Side-chain substitutions in a minibinder against a DUF2237 protein

The target is a DUF2237 domain-containing protein from Halobacteriales.

Target sequence: MTDEPDRNVYGTELRPCSAEPETGFLRDGHCRHLRRDPGRHEVCAVLTEEFLQFSKSQGNDLMTPQPELDFPGLEPGDRWCLCLPRWIEAREAGHAPRIVLEATHERVLDEIDPDTLREYEFDPRDESD

Starting binder: NTMKKAKETLEKIKKAKSFQEAVKELIKLYKEQGLDMSKLKKLGPNWQNKEDVIFFLKEEFGL

Modelled complex:
Amino acid sequence: MTDEPDRNVYGTELRPCSAEPETGFLRDGHCRHLRRDPGRHEVCAVLTEEFLQFSKSQGNDLMTPQPELDFPGLEPGDRWCLCLPRWIEAREAGHAPRIVLEATHERVLDEIDPDTLREYEFDPRDESD
Amino acid sequence: NTMKKAKETLEKIKKAKSFQEAVKELIKLYKEQGLDMSKLKKLGPNWQNKEDVIFFLKEEFGL
């Protein structure tokens, strides 16, 4: 039996989320589903100032540099593999960022309806300039 | 010994009230015990909660 490939919410090959900054639980640019990833870093989000401030208020400070870890902090517009619970808490509070569905792992559908995910789909035309 | 210190650090992390406190305790363990920081630097920036830190520590020390 071979390992099952990572698929996005459309059932096609999981696309990379971000290589710069390099994201993903394994820091390989992909929001993979891994049995040994308790946070489920499976949601490829396009970060906003609103989300970053909200998530910081909830204990998930992605903005402040961590020099001991060579981490410069994230900015609005960056794509990042968010933990599934972090995205859900933001949605429930009205602060969820848009998501790149082609780069978001199909396993998020275990917790979130497809129609709900489509409400948050990121339109690449918003980044085209 | 380093294993004893790792177990003590795990208990501190479980009691930490924030993810940032948990990361600070883990870094403190690594620096005080002279452990190689390269894996921490690779994986840590994507941690978003205490459970990520706890899981890393448990895996590294077989806890």
């Amino acid at each position: 039996m071979t390992d099952e490939p990572d698929r996005n919410v459309y059932g096609t090959e999981l696309r990379p989320c971000s290589a710069e900054p390099e994201t993903g639980f394994l820091r390989d640019g992909h929001c993979r589903h891994l049995r040994r990833d308790p946070g489920r870093h499976e949601v490829c989000a396009v970060l906003t100032e609103e989300f970053l401030q909200f998530s910081k208020s909830q204990g998930n400070d992605l903005m402040t540099p961590q020099p001991e870890l060579d981490f410069p902090g994230l900015e609005p517009g960056d794509r990042w593999c968010l933990c599934l619970p972090r995205w859900i808490e933001a949605r429930e509070a009205g602060h969820a960022p848009r998501i790149v569905l082609e780069a978001t792992h199909e396993r998020v559908l275990d917790e979130i309806d497809p129609d709900t995910l489509r409400e948050y789909e990121f339109d690449p035309r918003d980044e085209s300039d | 010994n380093t294993m004893k210190k790792a177990k003590e650090t795990l208990e501190k992390i479980k009691k930490a009230k924030s993810f940032q406190e948990a990361v600070k305790e883990l870094i403190k363990l690594y620096k005080e015990q002279g452990l190689d920081m390269s894996k921490l630097k690779k994986l840590g920036p994507n941690w978003q909660n205490k459970e990520d830190v706890i899981f890393f520590l448990k895996e590294e020390f077989g806890l």

All structures and binding effects here are computed predictions that only experiments could confirm.

The first variant makes N49I in a binder loop, where asparagine grazes target G39, C83 and R86. Scoring N49I suggests unchanged binding. Isoleucine rests against target G39 and R86, but the extra contact seems to add little. The starting design remains the incumbent, the best so far and the base for the next variant.

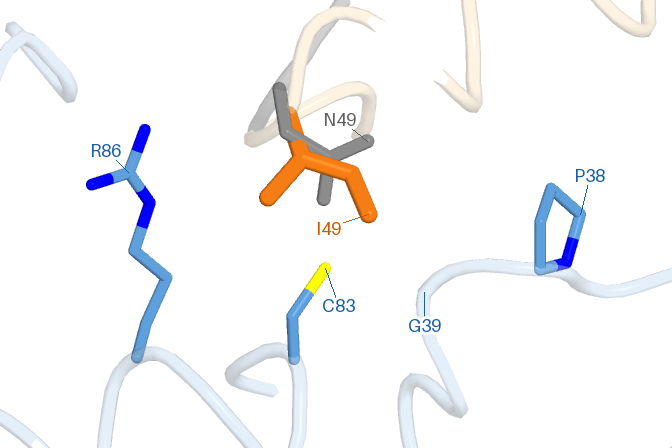
Binder N49I, with the old side chain gray, the new one orange and target P38, G39, C83 and R86 blue. These views use one predicted model apiece and draw its polar contacts as dashes; the text follows the consensus of the predictions, so the two can differ.

G44I replaces a glycine in binder helix 3 that lightly touches target L69. The substitution is predicted to impair binding and is dropped. The complex cannot be modelled reliably, though a beta-branched side chain may fit this part of the helix poorly.

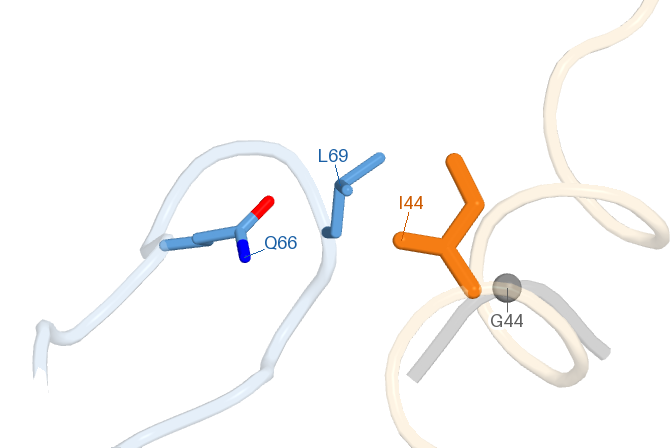
Binder G44I beside target Q66 and L69.

F19K, in binder helix 2, replaces a phenylalanine that only brushes target G59. Predicted binding under F19K is improved, making this variant the incumbent. Lysine lies against target N60, and hydrogen-bonds backbone to backbone with G59 and also to the backbone of D61. This target loop probably favors polar partners.

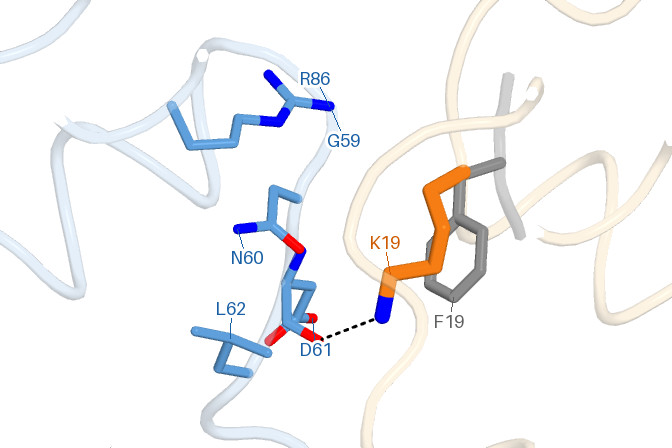
Binder F19K with target G59, N60 and D61.

Next door, Q20Y replaces a glutamine that contacts target D61 and hydrogen-bonds to its backbone. Scoring Q20Y suggests poorer binding, so glutamine stays. Tyrosine finds no lasting partner, and binder K19 loses its bonds to target G59 and D61. The ring may be too bulky for close approach.

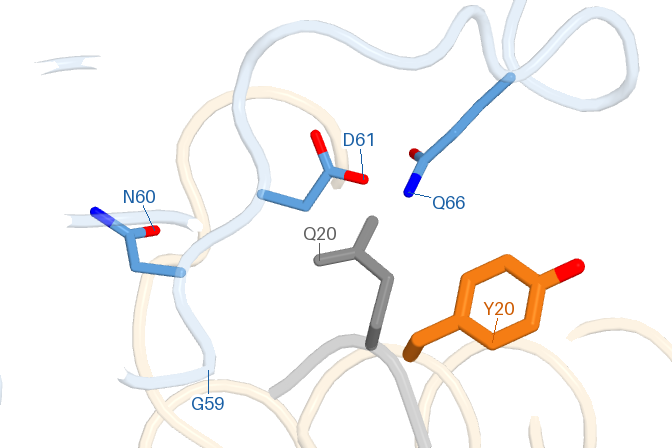
Binder Q20Y near target G59, N60, D61 and Q66.

Q48D alters a binder loop glutamine nestled among target N60, L82 and C83. That glutamine hydrogen-bonds to the backbones of target C81 and C83, and through its own backbone to R86. In the prediction, Q48D appears to impair binding severely, and it is discarded. No dependable bound structure emerges, but aspartate is shorter and lacks the amide donor, which plausibly matters.

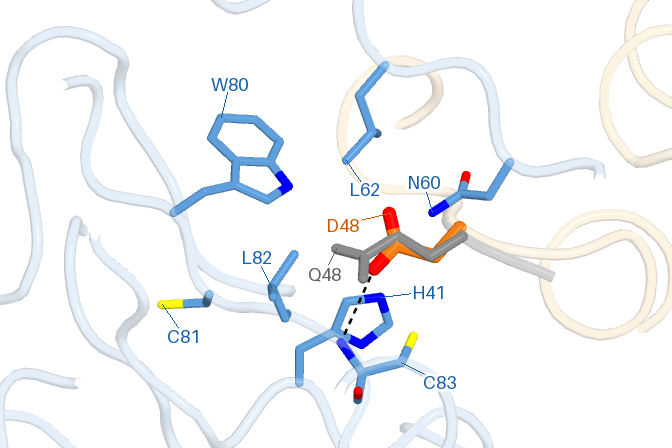
Binder Q48D among target N60, C81, L82 and C83.

Q20D returns to the helix 2 glutamine that bonds to target D61. Computed binding under Q20D is improved, giving a new incumbent. Aspartate fits along target G59, N60 and D61, hydrogen-bonding to the backbone of each, while binder K19 trades its bond to D61 for one to N60. These bonds apparently outweigh the nearby negative charge of target D61 and some lost packing by binder L40 and K42.

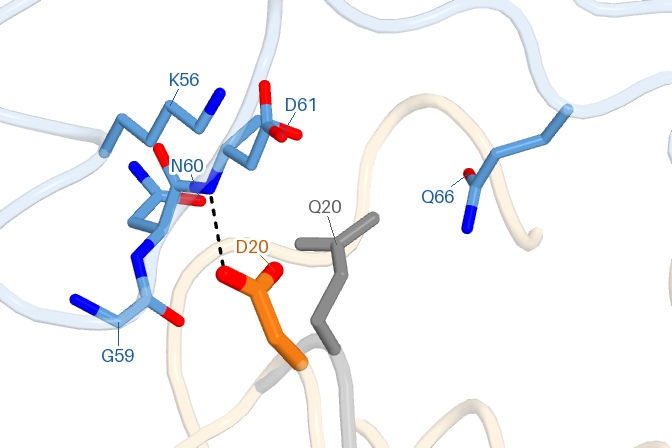
Binder Q20D with target K56, G59, N60 and D61.

L40M and G44Q together change helix 3 residues that both skim target L69. Scoring the pair suggests unchanged binding, and neither is kept. Both new side chains lean on L69, and binder P45 gains contact with target R27 and W80. More contact need not mean a better design.

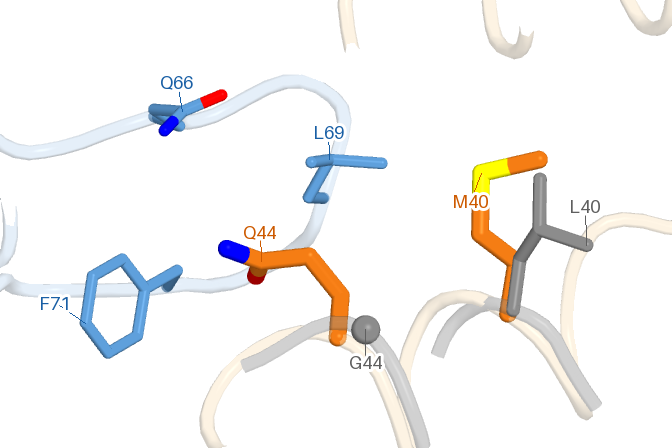
Binder L40M and G44Q near target Q66, L69 and F71.

Q48D is now tried with binder D20 in place, again replacing the glutamine bonded to target C81 and C83. It is predicted to impair binding greatly and is rejected. Aspartate keeps bonds to target C83 and R86 but loses C81, N60 and L82, consistent with a need for glutamine's reach and amide. Salt bridges from binder K41 to target D70 and binder E59 to target R36 also vanish.

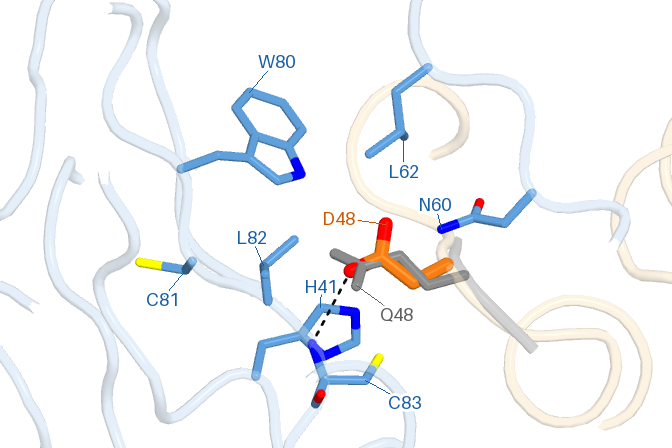
Binder Q48D with target H41, N60, C81, L82 and C83.

F55G removes a ring in binder helix 4 that rests on target R36 and P38. Modelled binding under F55G is preserved, and the incumbent stands. Glycine makes no persistent contact, so the ring probably contributes little.

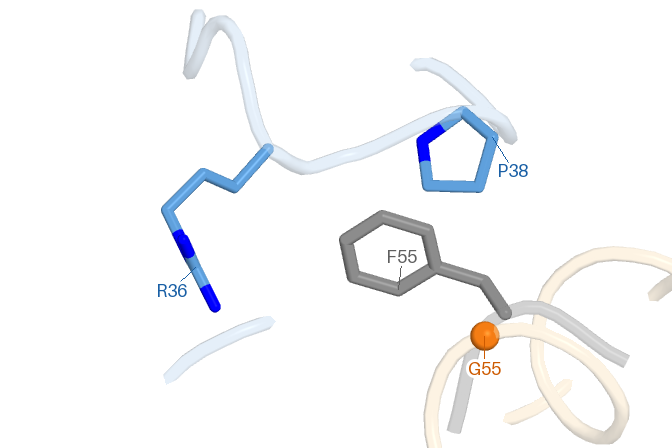
Binder F55G opposite target R36 and P38.

K42V and D52L come together. Binder K42, in helix 3, bonds through its backbone to target R27, while binder D52, in helix 4, bonds to the backbone of target G39 near the like-charged D37. Scoring the pair suggests poorer binding, and both are dropped. Valine keeps the R27 bond, and leucine lies against target P38 and G39 without a hydrogen bond. Binder N49 loses its bond to target R86, and binder F55 and E59 part from target R36. Lost polar contacts may be responsible, but neither substitution can be blamed alone.

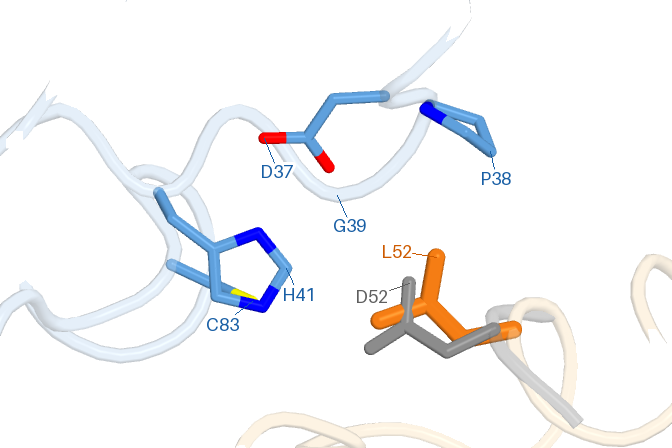
Binder D52L with target D37, P38, G39 and H41.

N46M replaces a helix 3 asparagine that hydrogen-bonds to the backbone of target G24 and, through its own backbone, to target H41. N46M appears to improve predicted binding and joins the incumbent. Methionine retains the H41 bond and settles among target T23, G24, F25, R27, H41 and W80. This partly aromatic patch likely prefers a nonpolar side chain.

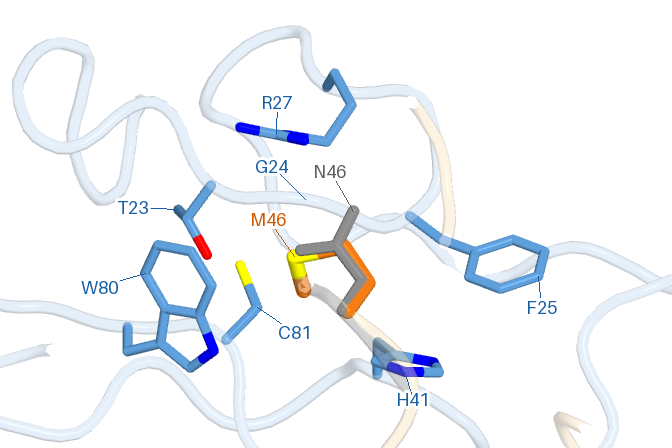
Binder N46M among target T23, G24, F25, R27, H41 and W80.

F55Y adds a hydroxyl to the helix 4 ring lying on target R36 and P38. Expected binding under F55Y is preserved, and phenylalanine stays. Tyrosine touches the same residues, again suggesting a tolerant position.

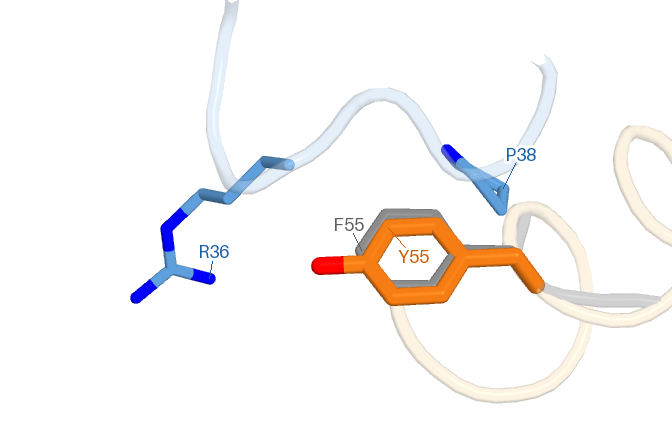
Binder F55Y beside target R36 and P38.

Q48T shortens the loop glutamine that reaches the target strand from C81 to C83. Scoring Q48T suggests much poorer binding, so it is set aside. Threonine bonds to target N60 and R86 and touches C83, but makes no hydrogen bonds to the strand. Binder K19 and D20 also lose their backbone pairing with target G59. The new bonds seem unable to replace the old.

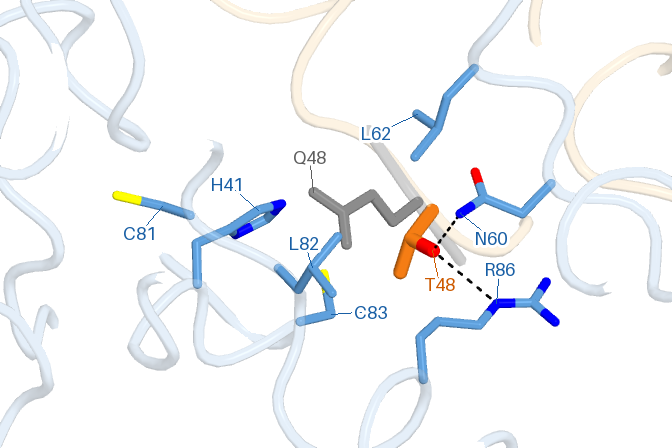
Binder Q48T with target N60, C81, C83 and R86.

M46V trims the helix 3 methionine that spreads over the patch around target F25 and W80. It appears to have no real effect on computed binding, and methionine is retained. Valine keeps only the packing against target F25 and R27 and the backbone bond to H41, so nonpolar character may matter more than size.

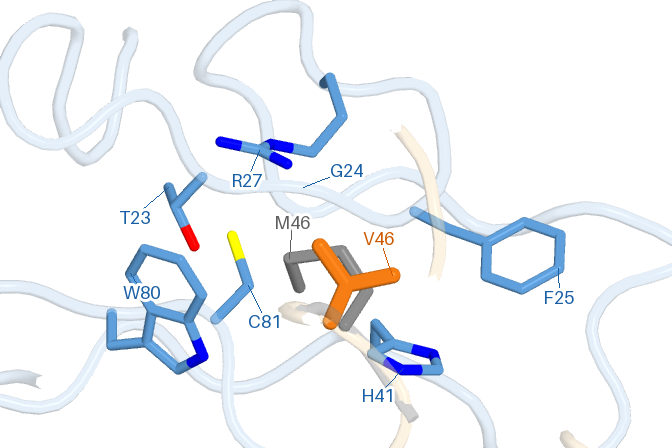
Binder M46V near target F25, R27, H41 and W80.

D20L replaces the helix 2 aspartate bonded to target G59, N60 and D61. Predicted binding under D20L is heavily impaired, and aspartate stays. Leucine meets target T64 and Q66 instead, and binder S18 and K19 lose their hold on target G59. A side chain unable to hydrogen-bond probably cannot secure this loop.

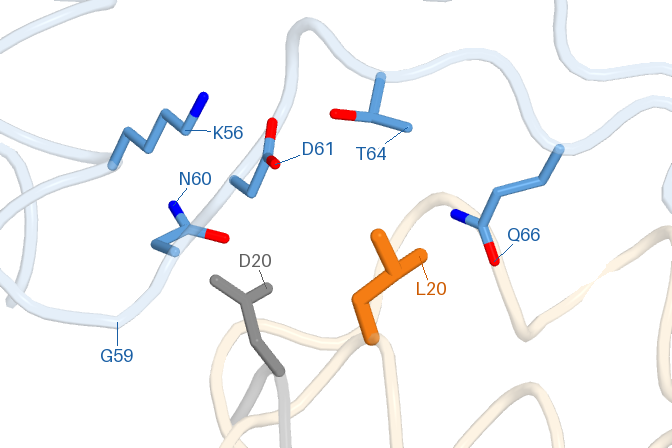
Binder D20L with target G59, N60, D61, T64 and Q66.

L40H changes a helix 3 leucine in marginal contact with target L69. Scoring L40H suggests far poorer binding, and it is discarded. Histidine is just as marginal, although binder I27 loses contact with L69. The contacts hardly explain so large an effect; perhaps a polar ring disturbs the binder's own packing.

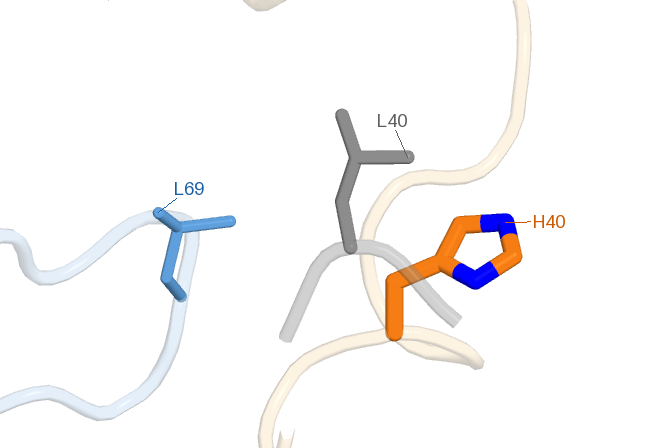
Binder L40H near target L69.

L43Y and N49T are made together. Binder L43, in helix 3, grazes target F25, and the loop residue N49 hydrogen-bonds to target R86. The pair is predicted to improve binding, and both enter the incumbent. Tyrosine still only grazes F25, threonine gives up the R86 bond to sit against target C83, and binder L40 closes on target L69. A snugger fit may be the cause, but neither substitution is tested alone.

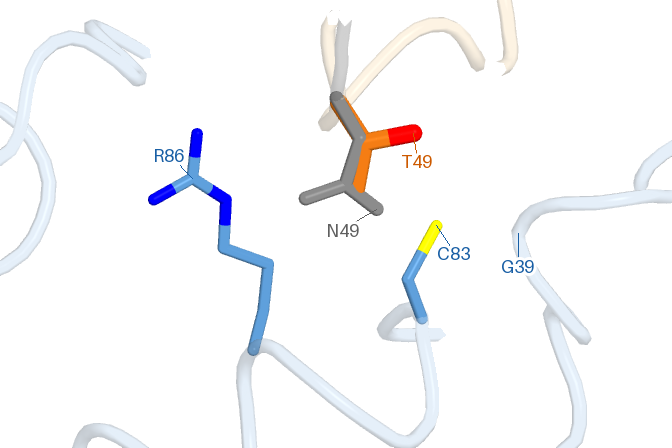
Binder N49T with target G39, C83 and R86.

Y43I exchanges that helix 3 tyrosine at the edge of target F25. Modelled binding under Y43I is preserved, so tyrosine remains. Isoleucine makes fuller contact with F25, and the tie suggests that an aromatic ring is not required here.

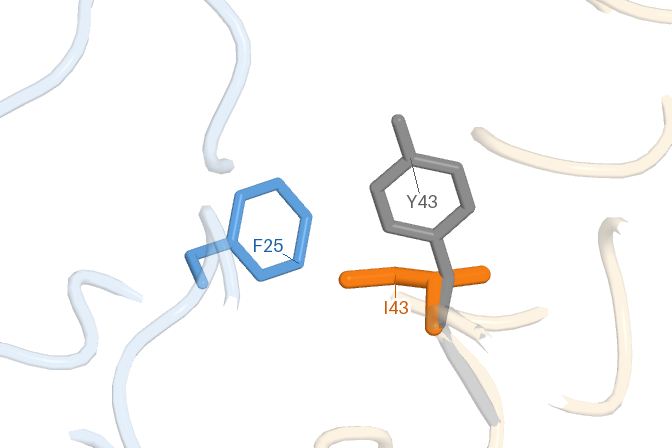
Binder Y43I beside target F25.

D20L is paired with E51F, changing both the aspartate bonded to target G59, N60 and D61 and a helix 4 glutamate that brushes target P38. Scoring the pair suggests much poorer binding, and neither is kept. Leucine shifts to target Q66, binder K19 loses target N60, and phenylalanine scarcely reaches P38. Given its result alone, D20L is the likely cause.

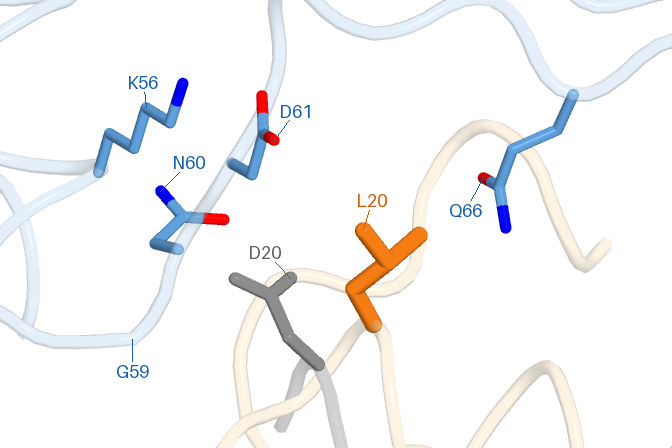
Binder D20L near target G59, N60, D61 and Q66.

The best design overall carries F19K, Q20D, L43Y, N46M and N49T. Its interface is modelled with confidence, and it is predicted to bind far better than the start.

Final binder: NTMKKAKETLEKIKKAKSKDEAVKELIKLYKEQGLDMSKLKKYGPMWQTKEDVIFFLKEEFGL

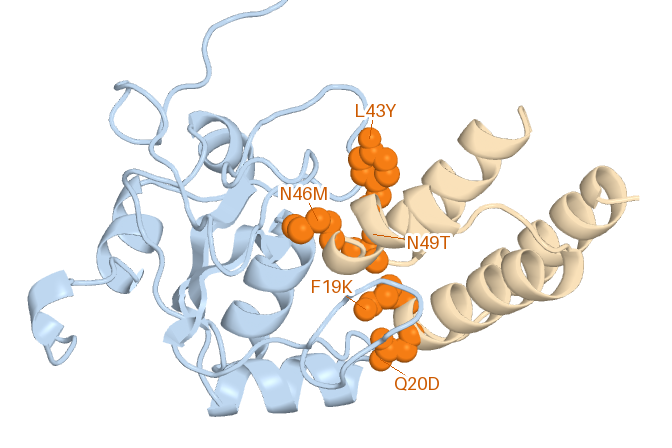
The final complex, with the target pale blue, the binder pale orange and side chains that differ from the start as orange spheres.

The predictions favor a binder anchored in three places. Glutamine at position 48 reaches the backbone of target C81 and C83. Lysine at 19 and a short, hydrogen-bonding aspartate at 20 engage the target loop from G59 to D61. A nonpolar residue at 46, methionine or valine, covers target F25 and R27. Around these anchors, the predictions favor a nonpolar residue at binder position 40 and the pairing of tyrosine or isoleucine at 43 with threonine at 49, while position 55 is permissive.

They disfavor aspartate or threonine at binder position 48, leucine or tyrosine at 20, histidine at 40, isoleucine at 44, and K42V combined with D52L. Above all, they favor keeping the hydrogen bonds that positions 20 and 48 make to the target's backbone.